Side-chain recognition in a nanobody designed against a DUF4367 protein

The target was a DUF4367 domain-containing protein from Paenibacillus.

Target sequence: MKKYILLILLVFAASGNTCSASPQVTEKILHETQVKFKPIYLEVPKTWKVVTKTYKTQYIISYFSSDDDFILGLVEQNSDNKKIDSSKSPTASTYTLNSITYHYYPYVGEAKGGALYWIDDGVYFDMDSHKLTKDEMINLAQTI

Starting nanobody, numbered sequentially along its chain: EVQLVESGGGLVQAGGSLRLSCVASGIDFDNDPVAWYRQPPGNERDWVATISHFITLYADSVKGRFTVSRDNAKNTLYLQMNSLEPEDTATYYCWDQLNGIWGQGTLVTVSS

Co-folded model of the target and the binder:
Amino acid sequence: MKKYILLILLVFAASGNTCSASPQVTEKILHETQVKFKPIYLEVPKTWKVVTKTYKTQYIISYFSSDDDFILGLVEQNSDNKKIDSSKSPTASTYTLNSITYHYYPYVGEAKGGALYWIDDGVYFDMDSHKLTKDEMINLAQTI
Amino acid sequence: EVQLVESGGGLVQAGGSLRLSCVASGIDFDNDPVAWYRQPPGNERDWVATISHFITLYADSVKGRFTVSRDNAKNTLYLQMNSLEPEDTATYYCWDQLNGIWGQGTLVTVSS
Repeated sequence: MKKYILLILLVFAASGNTCSASPQVTEKILHETQVKFKPIYLEVPKTWKVVTKTYKTQYIISYFSSDDDFILGLVEQNSDNKKIDSSKSPTASTYTLNSITYHYYPYVGEAKGGALYWIDDGVYFDMDSHKLTKDEMINLAQTI
Repeated sequence: EVQLVESGGGLVQAGGSLRLSCVASGIDFDNDPVAWYRQPPGNERDWVATISHFITLYADSVKGRFTVSRDNAKNTLYLQMNSLEPEDTATYYCWDQLNGIWGQGTLVTVSS
């Protein structure tokens, strides 16, 4: 016979009649304003340089060549209230893999360059490049 | 309720300058890819400039003369137009690419 003793000490103070604001409301507000994840990096060549900044509730990650030429940028933030609806854009296209839908918005008149948006595991991603093709951007996005 | 409203259009002499504004309401412009387009009288709309979080691009016809910028605190996109030419005569529109929303346009007329 397996025998165990469970002791739970609950220290609670019962106060009289209080009609104050709920602590749970305060926790929700603080919880919603905090970044809840560490920066997530693309798998890129080792010769590339990476600069990360925090601004408000966003990580702003810039990727440069070994010669300091800007290649792409990635913004990461909580996806809470964000939605991506590319159906109203005549130039947008979508690609779905592993239950993640990538929304691509080409810069007009360019064979390369655009913005790529997706949501994965509660994180909203915004990738921009003027040097990469759609397929190159999607391939990088899949390394996350 | 969701609107983009352009302003600052008008009549200007060739070589002059104008500054256009696009104010967003009902949405947050914050770092969305947004663009200026123009539609010359009797023609299709043409792309002018795009600003995103990292990148600013211009059509060749306006490079060096036009500057796009934004003020996220005011939810406003700007187009500074210098050295205006009669060929710049058009209705100018802003477009929030992510939300698929167009402004109503502002007319710019450049007289010779």

All structures and binding effects described here were computed, and none was measured.

The first variant combined H53F in the nanobody's CDR2 with W95H in CDR3, and predicted binding was improved. His53 had rested against target Ile60 and Val75, whereas Phe53 kept only Ile60. Trp95 had grazed target Ser89 and Pro90, and His95 made no lasting contact. Phenylalanine may have suited the nonpolar patch better, but the contacts did not clearly explain the gain. Both substitutions were carried forward.

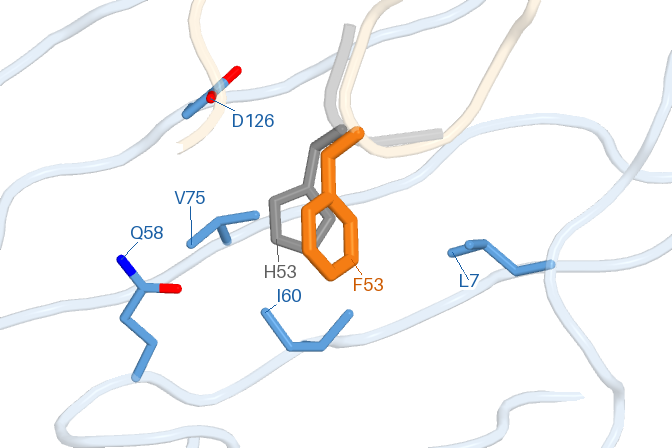
H53F near target Ile60 and Val75, with the old side chain in gray, the new one in orange and target residues in blue. Throughout, dashed lines are the polar contacts of just the one model drawn; only those that persist from model to model count as bonds in the text.

With N31D in CDR1 and Q97E in CDR3, predicted affinity was far lower than for the best design so far. Asn31 had been marginal, but Gln97 had lain against target Tyr105 and hydrogen-bonded to the Pro106 backbone. The variant could not be placed reliably on the target. Glutamate lacks glutamine's hydrogen-bond donor, a possible cause, although either new negative charge could have contributed.

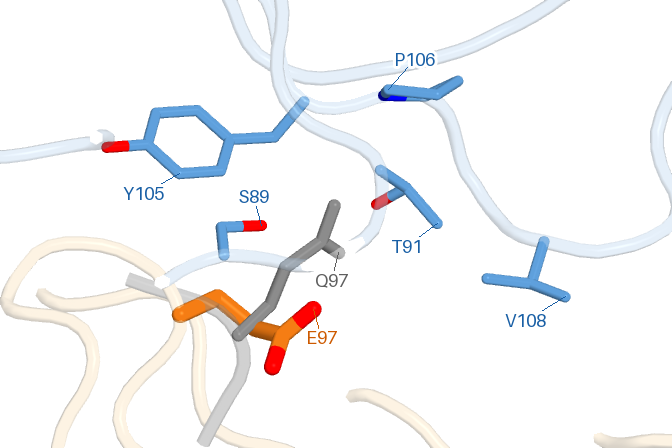
Q97E beside target Thr91, Tyr105 and Pro106.

The pair S52R and N99T was predicted to impair binding severely. Nanobody Ser52 had formed a hydrogen bond with target Asp128, while Asn99 had only brushed target Lys88. No dependable binding geometry emerged. Arginine can pair with aspartate, but it may have been too long for a space occupied by serine.

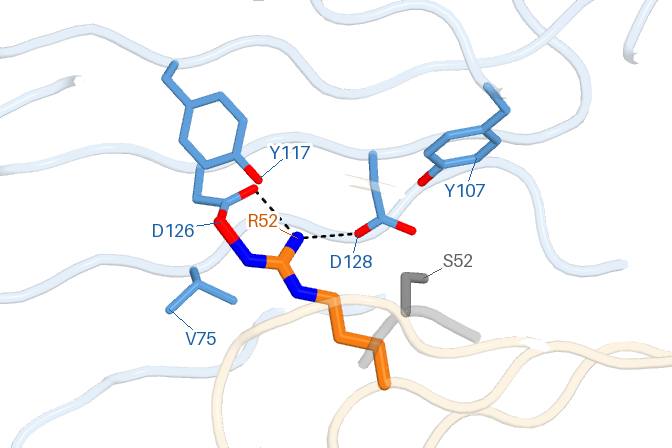
S52R with target Tyr107, Asp126 and Asp128.

Q97R was tried alone, and predicted binding was greatly reduced. Arg97 still touched target Tyr105 and formed hydrogen bonds to Tyr117 and, through its backbone, Tyr124, but the bond to Pro106 disappeared. The nanobody shifted, breaking the link between its Ser52 and target Asp128. New contacts apparently could not make up for the arrangement that glutamine had supported.

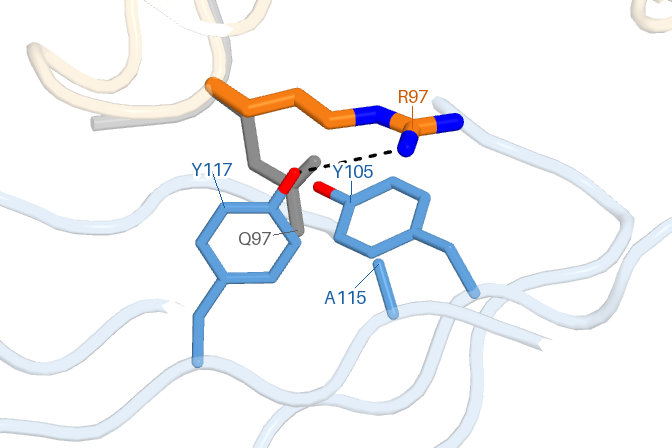
Q97R near target Tyr105, Ala115 and Tyr117, with the earlier nanobody superimposed on the new pose.

Combining T56W with Q97L made predicted affinity much lower. Nanobody Thr56 had had no persistent partner, and the variant found no convincing position on the target. A leucine side chain could not reproduce the hydrogen bonding of Gln97, a plausible cost, though the bulk of Trp56 may also have mattered.

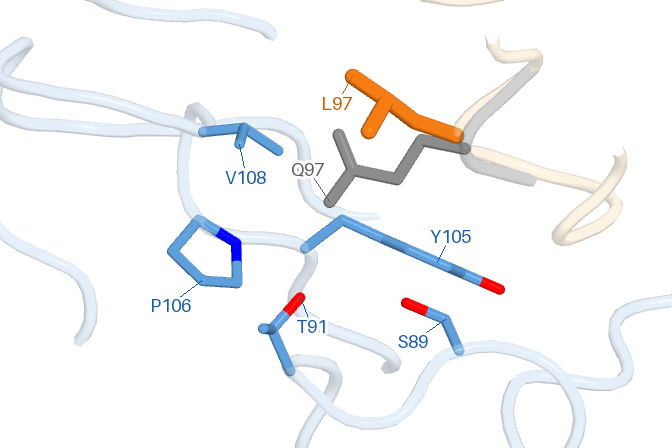
Q97L overlaid on the earlier pose, beside target Thr91, Tyr105 and Pro106.

For I55D with G100K, predicted binding was sharply reduced. Nanobody Ile55 had nestled among target Phe70, Tyr107, Asp128, Ser129 and His130, and Gly100 had lightly touched target Lys88. The new complex was too uncertain to interpret. In the old geometry, each substitution would have brought like charges together, Asp55 near Asp128 and Lys100 near Lys88.

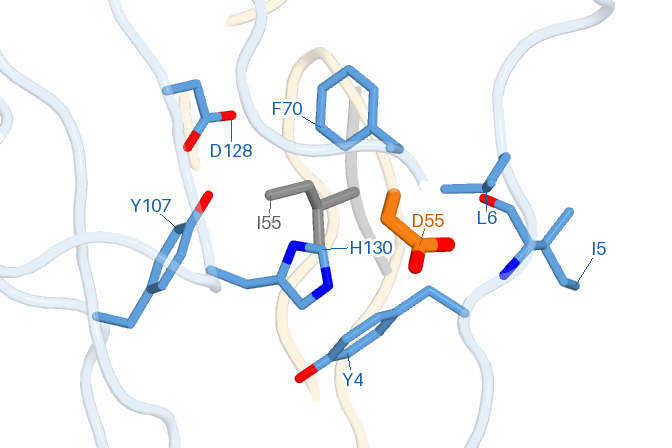
I55D overlaid on the earlier pose, among target Phe70, Tyr107, Asp128 and His130.

The single substitution L98K was predicted to improve binding. Lys98 preserved leucine's contacts with target Tyr105 and Tyr117 and added a hydrogen bond to Tyr124. Nanobody Asp30 also gained a salt bridge to target Lys56. Lysine's hydrocarbon stem probably stood in for leucine against the rings while its tip supplied a polar interaction. This variant became the best design so far.

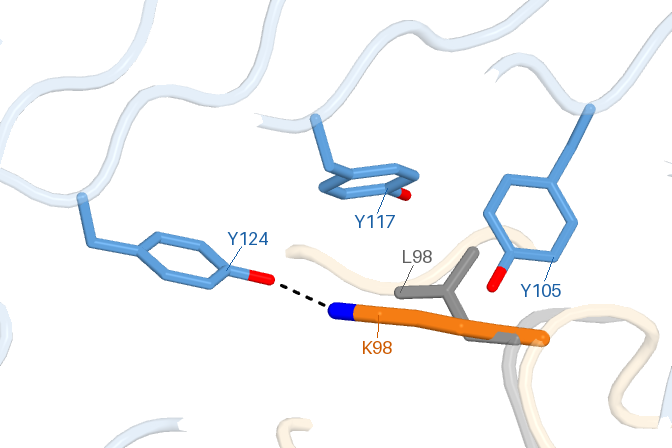
L98K with target Tyr105, Tyr117 and Tyr124.

On that background, L57H gave far lower predicted affinity. Leu57 had leaned on target Tyr107 and Glu110, whereas His57 met Phe70 and His130. Nanobody Ile55 lost contact with target Asp128, and Gln97 lost a hydrogen bond it had by then formed with target Thr91. A polar ring seemed a poor replacement for leucine, with effects reaching beyond CDR2.

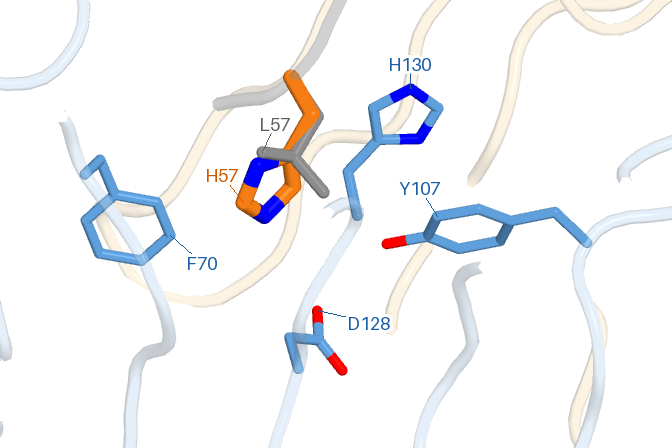
L57H near target Phe70, Tyr107 and His130, with the earlier nanobody superimposed on the new pose.

Predicted binding was reduced when P33L and I55F were introduced together. Leu33 touched target Tyr107 as proline had. Phe55 retained isoleucine's contacts with target Phe70, Asp128 and His130 and also reached Tyr107 and Ser129. However, nanobody Ser52 lost its bond to target Asp128, and nanobody Thr50 parted from target Tyr107. The larger side chains may have displaced useful neighbours.

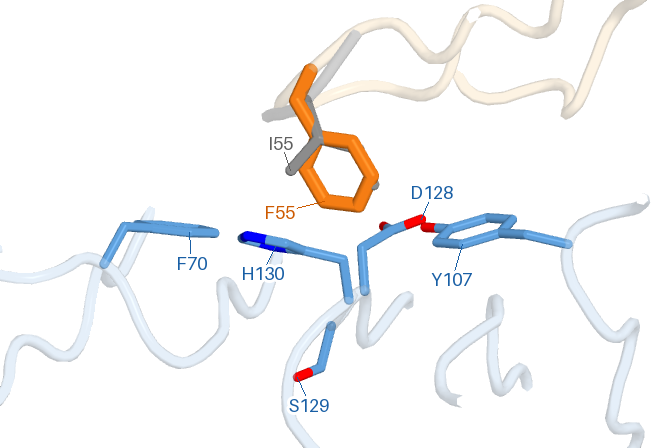
I55F among target Phe70, Tyr107, Asp128, Ser129 and His130.

T50M, on its own, was predicted to impair binding greatly. Both threonine and methionine lay against target Tyr107, and the only contact lost was between framework Trp47 of the nanobody and target Gly109. Crowding was possible, but the contacts did not account for so large an effect.

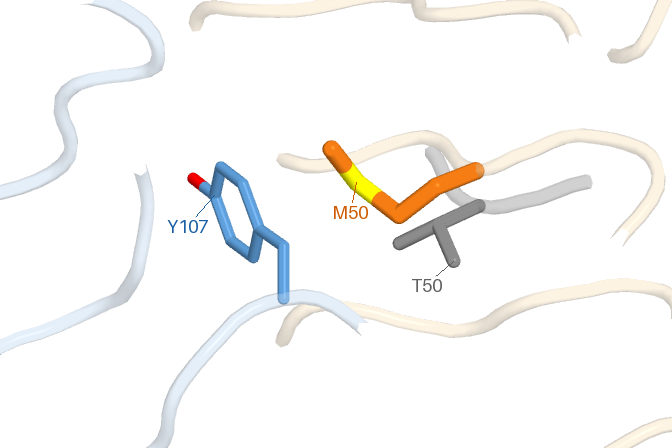
T50M beside target Tyr107.

A variant carrying F54L and Q97G had much lower predicted affinity. Phe54 had spread across target Ile60, Phe70, Gly73, Leu74, Val75 and Asp128, whereas Leu54 merely skimmed Ile60 and Gly73. Gly97 made a backbone hydrogen bond to target Ser89 but gave up Thr91 and Tyr105, and the nanobody moved. Shrinking both side chains probably loosened CDR2 and CDR3 together.

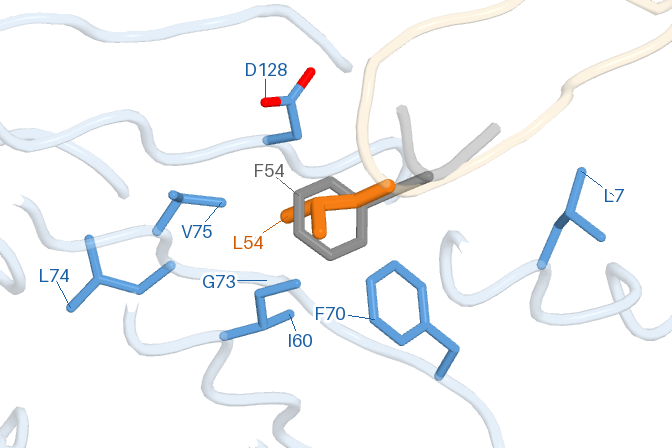
F54L with target Ile60, Phe70, Gly73, Leu74 and Val75.

After I55H and L57H, predicted binding was strongly reduced. His55 only grazed target Phe70 and Asp128 and no longer reached His130, while His57 kept target Tyr107 but not Glu110. The binding geometry also changed. The result was consistent with a preference for aliphatic side chains here, although L57H alone had already been very costly.

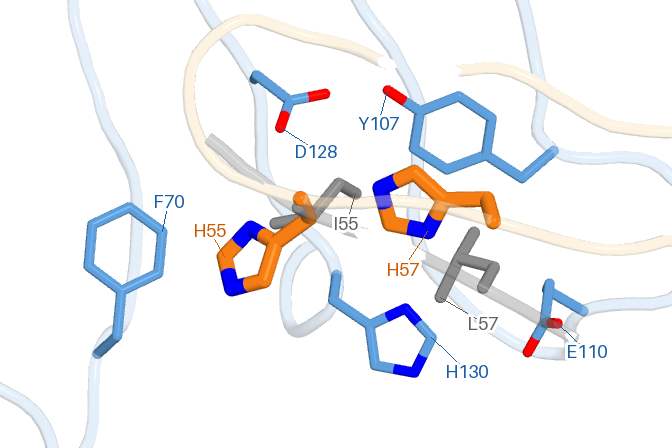
I55H and L57H near target Phe70, Tyr107, Glu110 and His130.

N31Y together with F53M left predicted binding essentially unchanged. Position 31 exchanged a hydrogen bond to target Gln58 for contact with target Tyr55. Phe53 had been touching that tyrosine and target Ile60, whereas Met53 touched Ile60 and Val75. The nanobody shifted and lost its Asp30 salt bridge. Gains and losses may have cancelled, and neither substitution was kept.

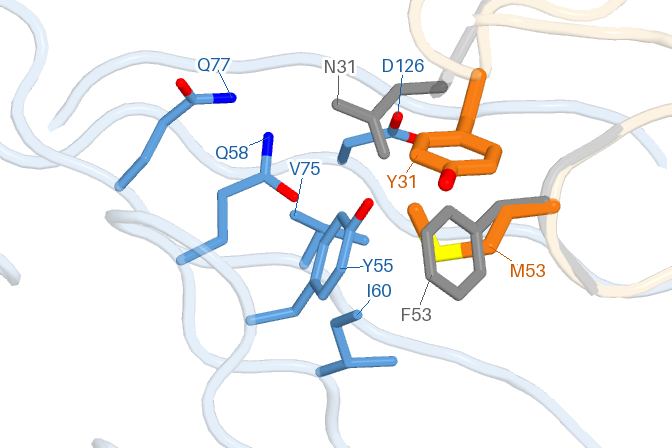
F53M and N31Y with target Tyr55, Gln58, Ile60 and Val75.

Predicted affinity was higher with P33I and K98F. Where proline had touched only target Tyr107, Ile33 also reached Tyr105 and Ala115, and its backbone hydrogen-bonded to Tyr117. Phe98 gave up lysine's bond to target Tyr124 but kept Tyr105 and Tyr117, adding contact with Ile84 and a backbone hydrogen bond to Tyr105. As the nanobody resettled, its Asn31 bonded to target Gln77 and Tyr117, and its Ser52 to target Tyr107, while its Asp30, Trp47 and Thr50 lost contacts. Fuller nonpolar coverage of the tyrosines probably outweighed those losses, though neither substitution could be credited alone. Both were carried forward.

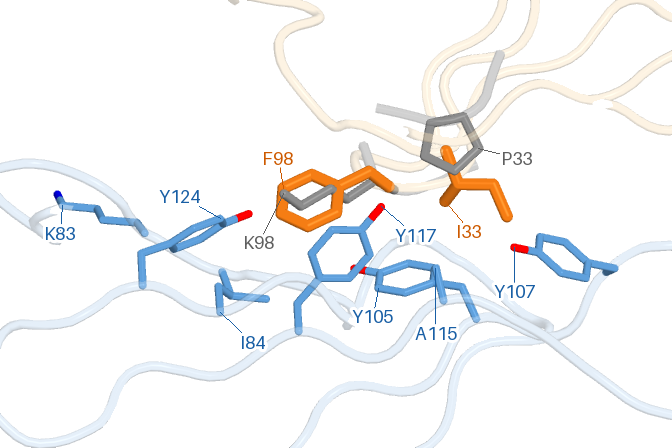
K98F and P33I among target Ile84, Tyr105, Tyr107, Ala115 and Tyr117.

Adding N31H and G100V was predicted to impair binding. His31 kept asparagine's bonds and also reached target Gln58 and Val75, and Val100 pressed more closely than glycine on target Lys88 and Ser89. Yet backbone hydrogen bonds vanished from nanobody Ile33 to target Tyr117, and from nanobody Phe53 and Phe54 to target Asp128. Local gains seemed to have disturbed the fit elsewhere, and the pair was dropped.

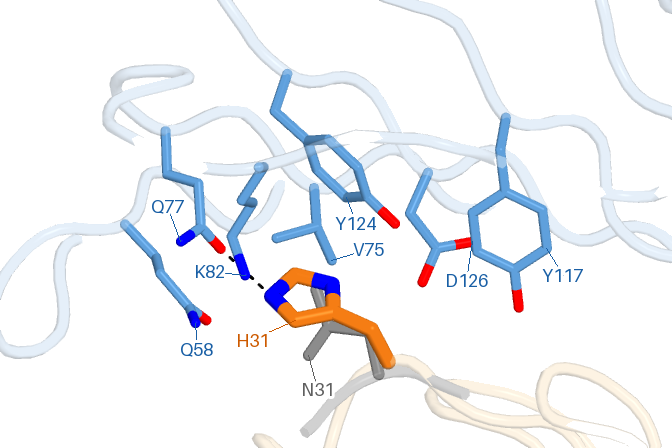
N31H near target Gln58, Val75, Gln77 and Tyr117.

The best design overall carried P33I, H53F, W95H and L98F, the last reached by way of lysine. Its predicted affinity was far higher than that of the starting nanobody, and its interface was modelled with confidence.

Final sequence: EVQLVESGGGLVQAGGSLRLSCVASGIDFDNDIVAWYRQPPGNERDWVATISFFITLYADSVKGRFTVSRDNAKNTLYLQMNSLEPEDTATYYCHDQFNGIWGQGTLVTVSS

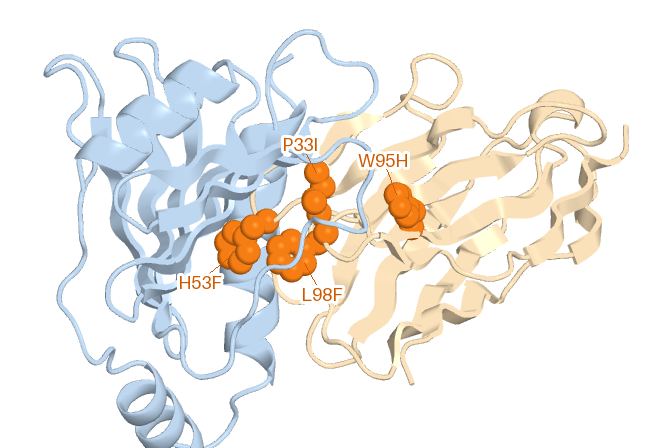
The final complex, with the target in pale blue, the nanobody in pale orange and side chains that differ from the start as orange spheres.

The predictions favored a binder that covered the target's nonpolar and aromatic surfaces while preserving well-placed hydrogen bonds. In CDR2, this meant a hydrophobic residue at 53 and phenylalanine at 54 over target Ile60 and Val75, aliphatic residues at 55 and 57 near target Tyr107, threonine at 50, and a small hydroxyl side chain at 52 for target Asp128. Around target Tyr105 and Tyr117, they favored binder Ile33 and Phe98 together, with neutral amides at 31 and 97. Glutamine at 97 linked target Thr91 and Pro106, and every variant replacing it fared far worse.

The clearest substitutions to avoid, each predicted to be very costly alone, were Q97R, L57H and T50M. Paired substitutions also argued, less directly, against bulk at 52, a smaller residue at 54, and charge or a ring at 55. Extra contacts brought no predicted benefit in variants that lost hydrogen bonds between CDR2 and target Asp128.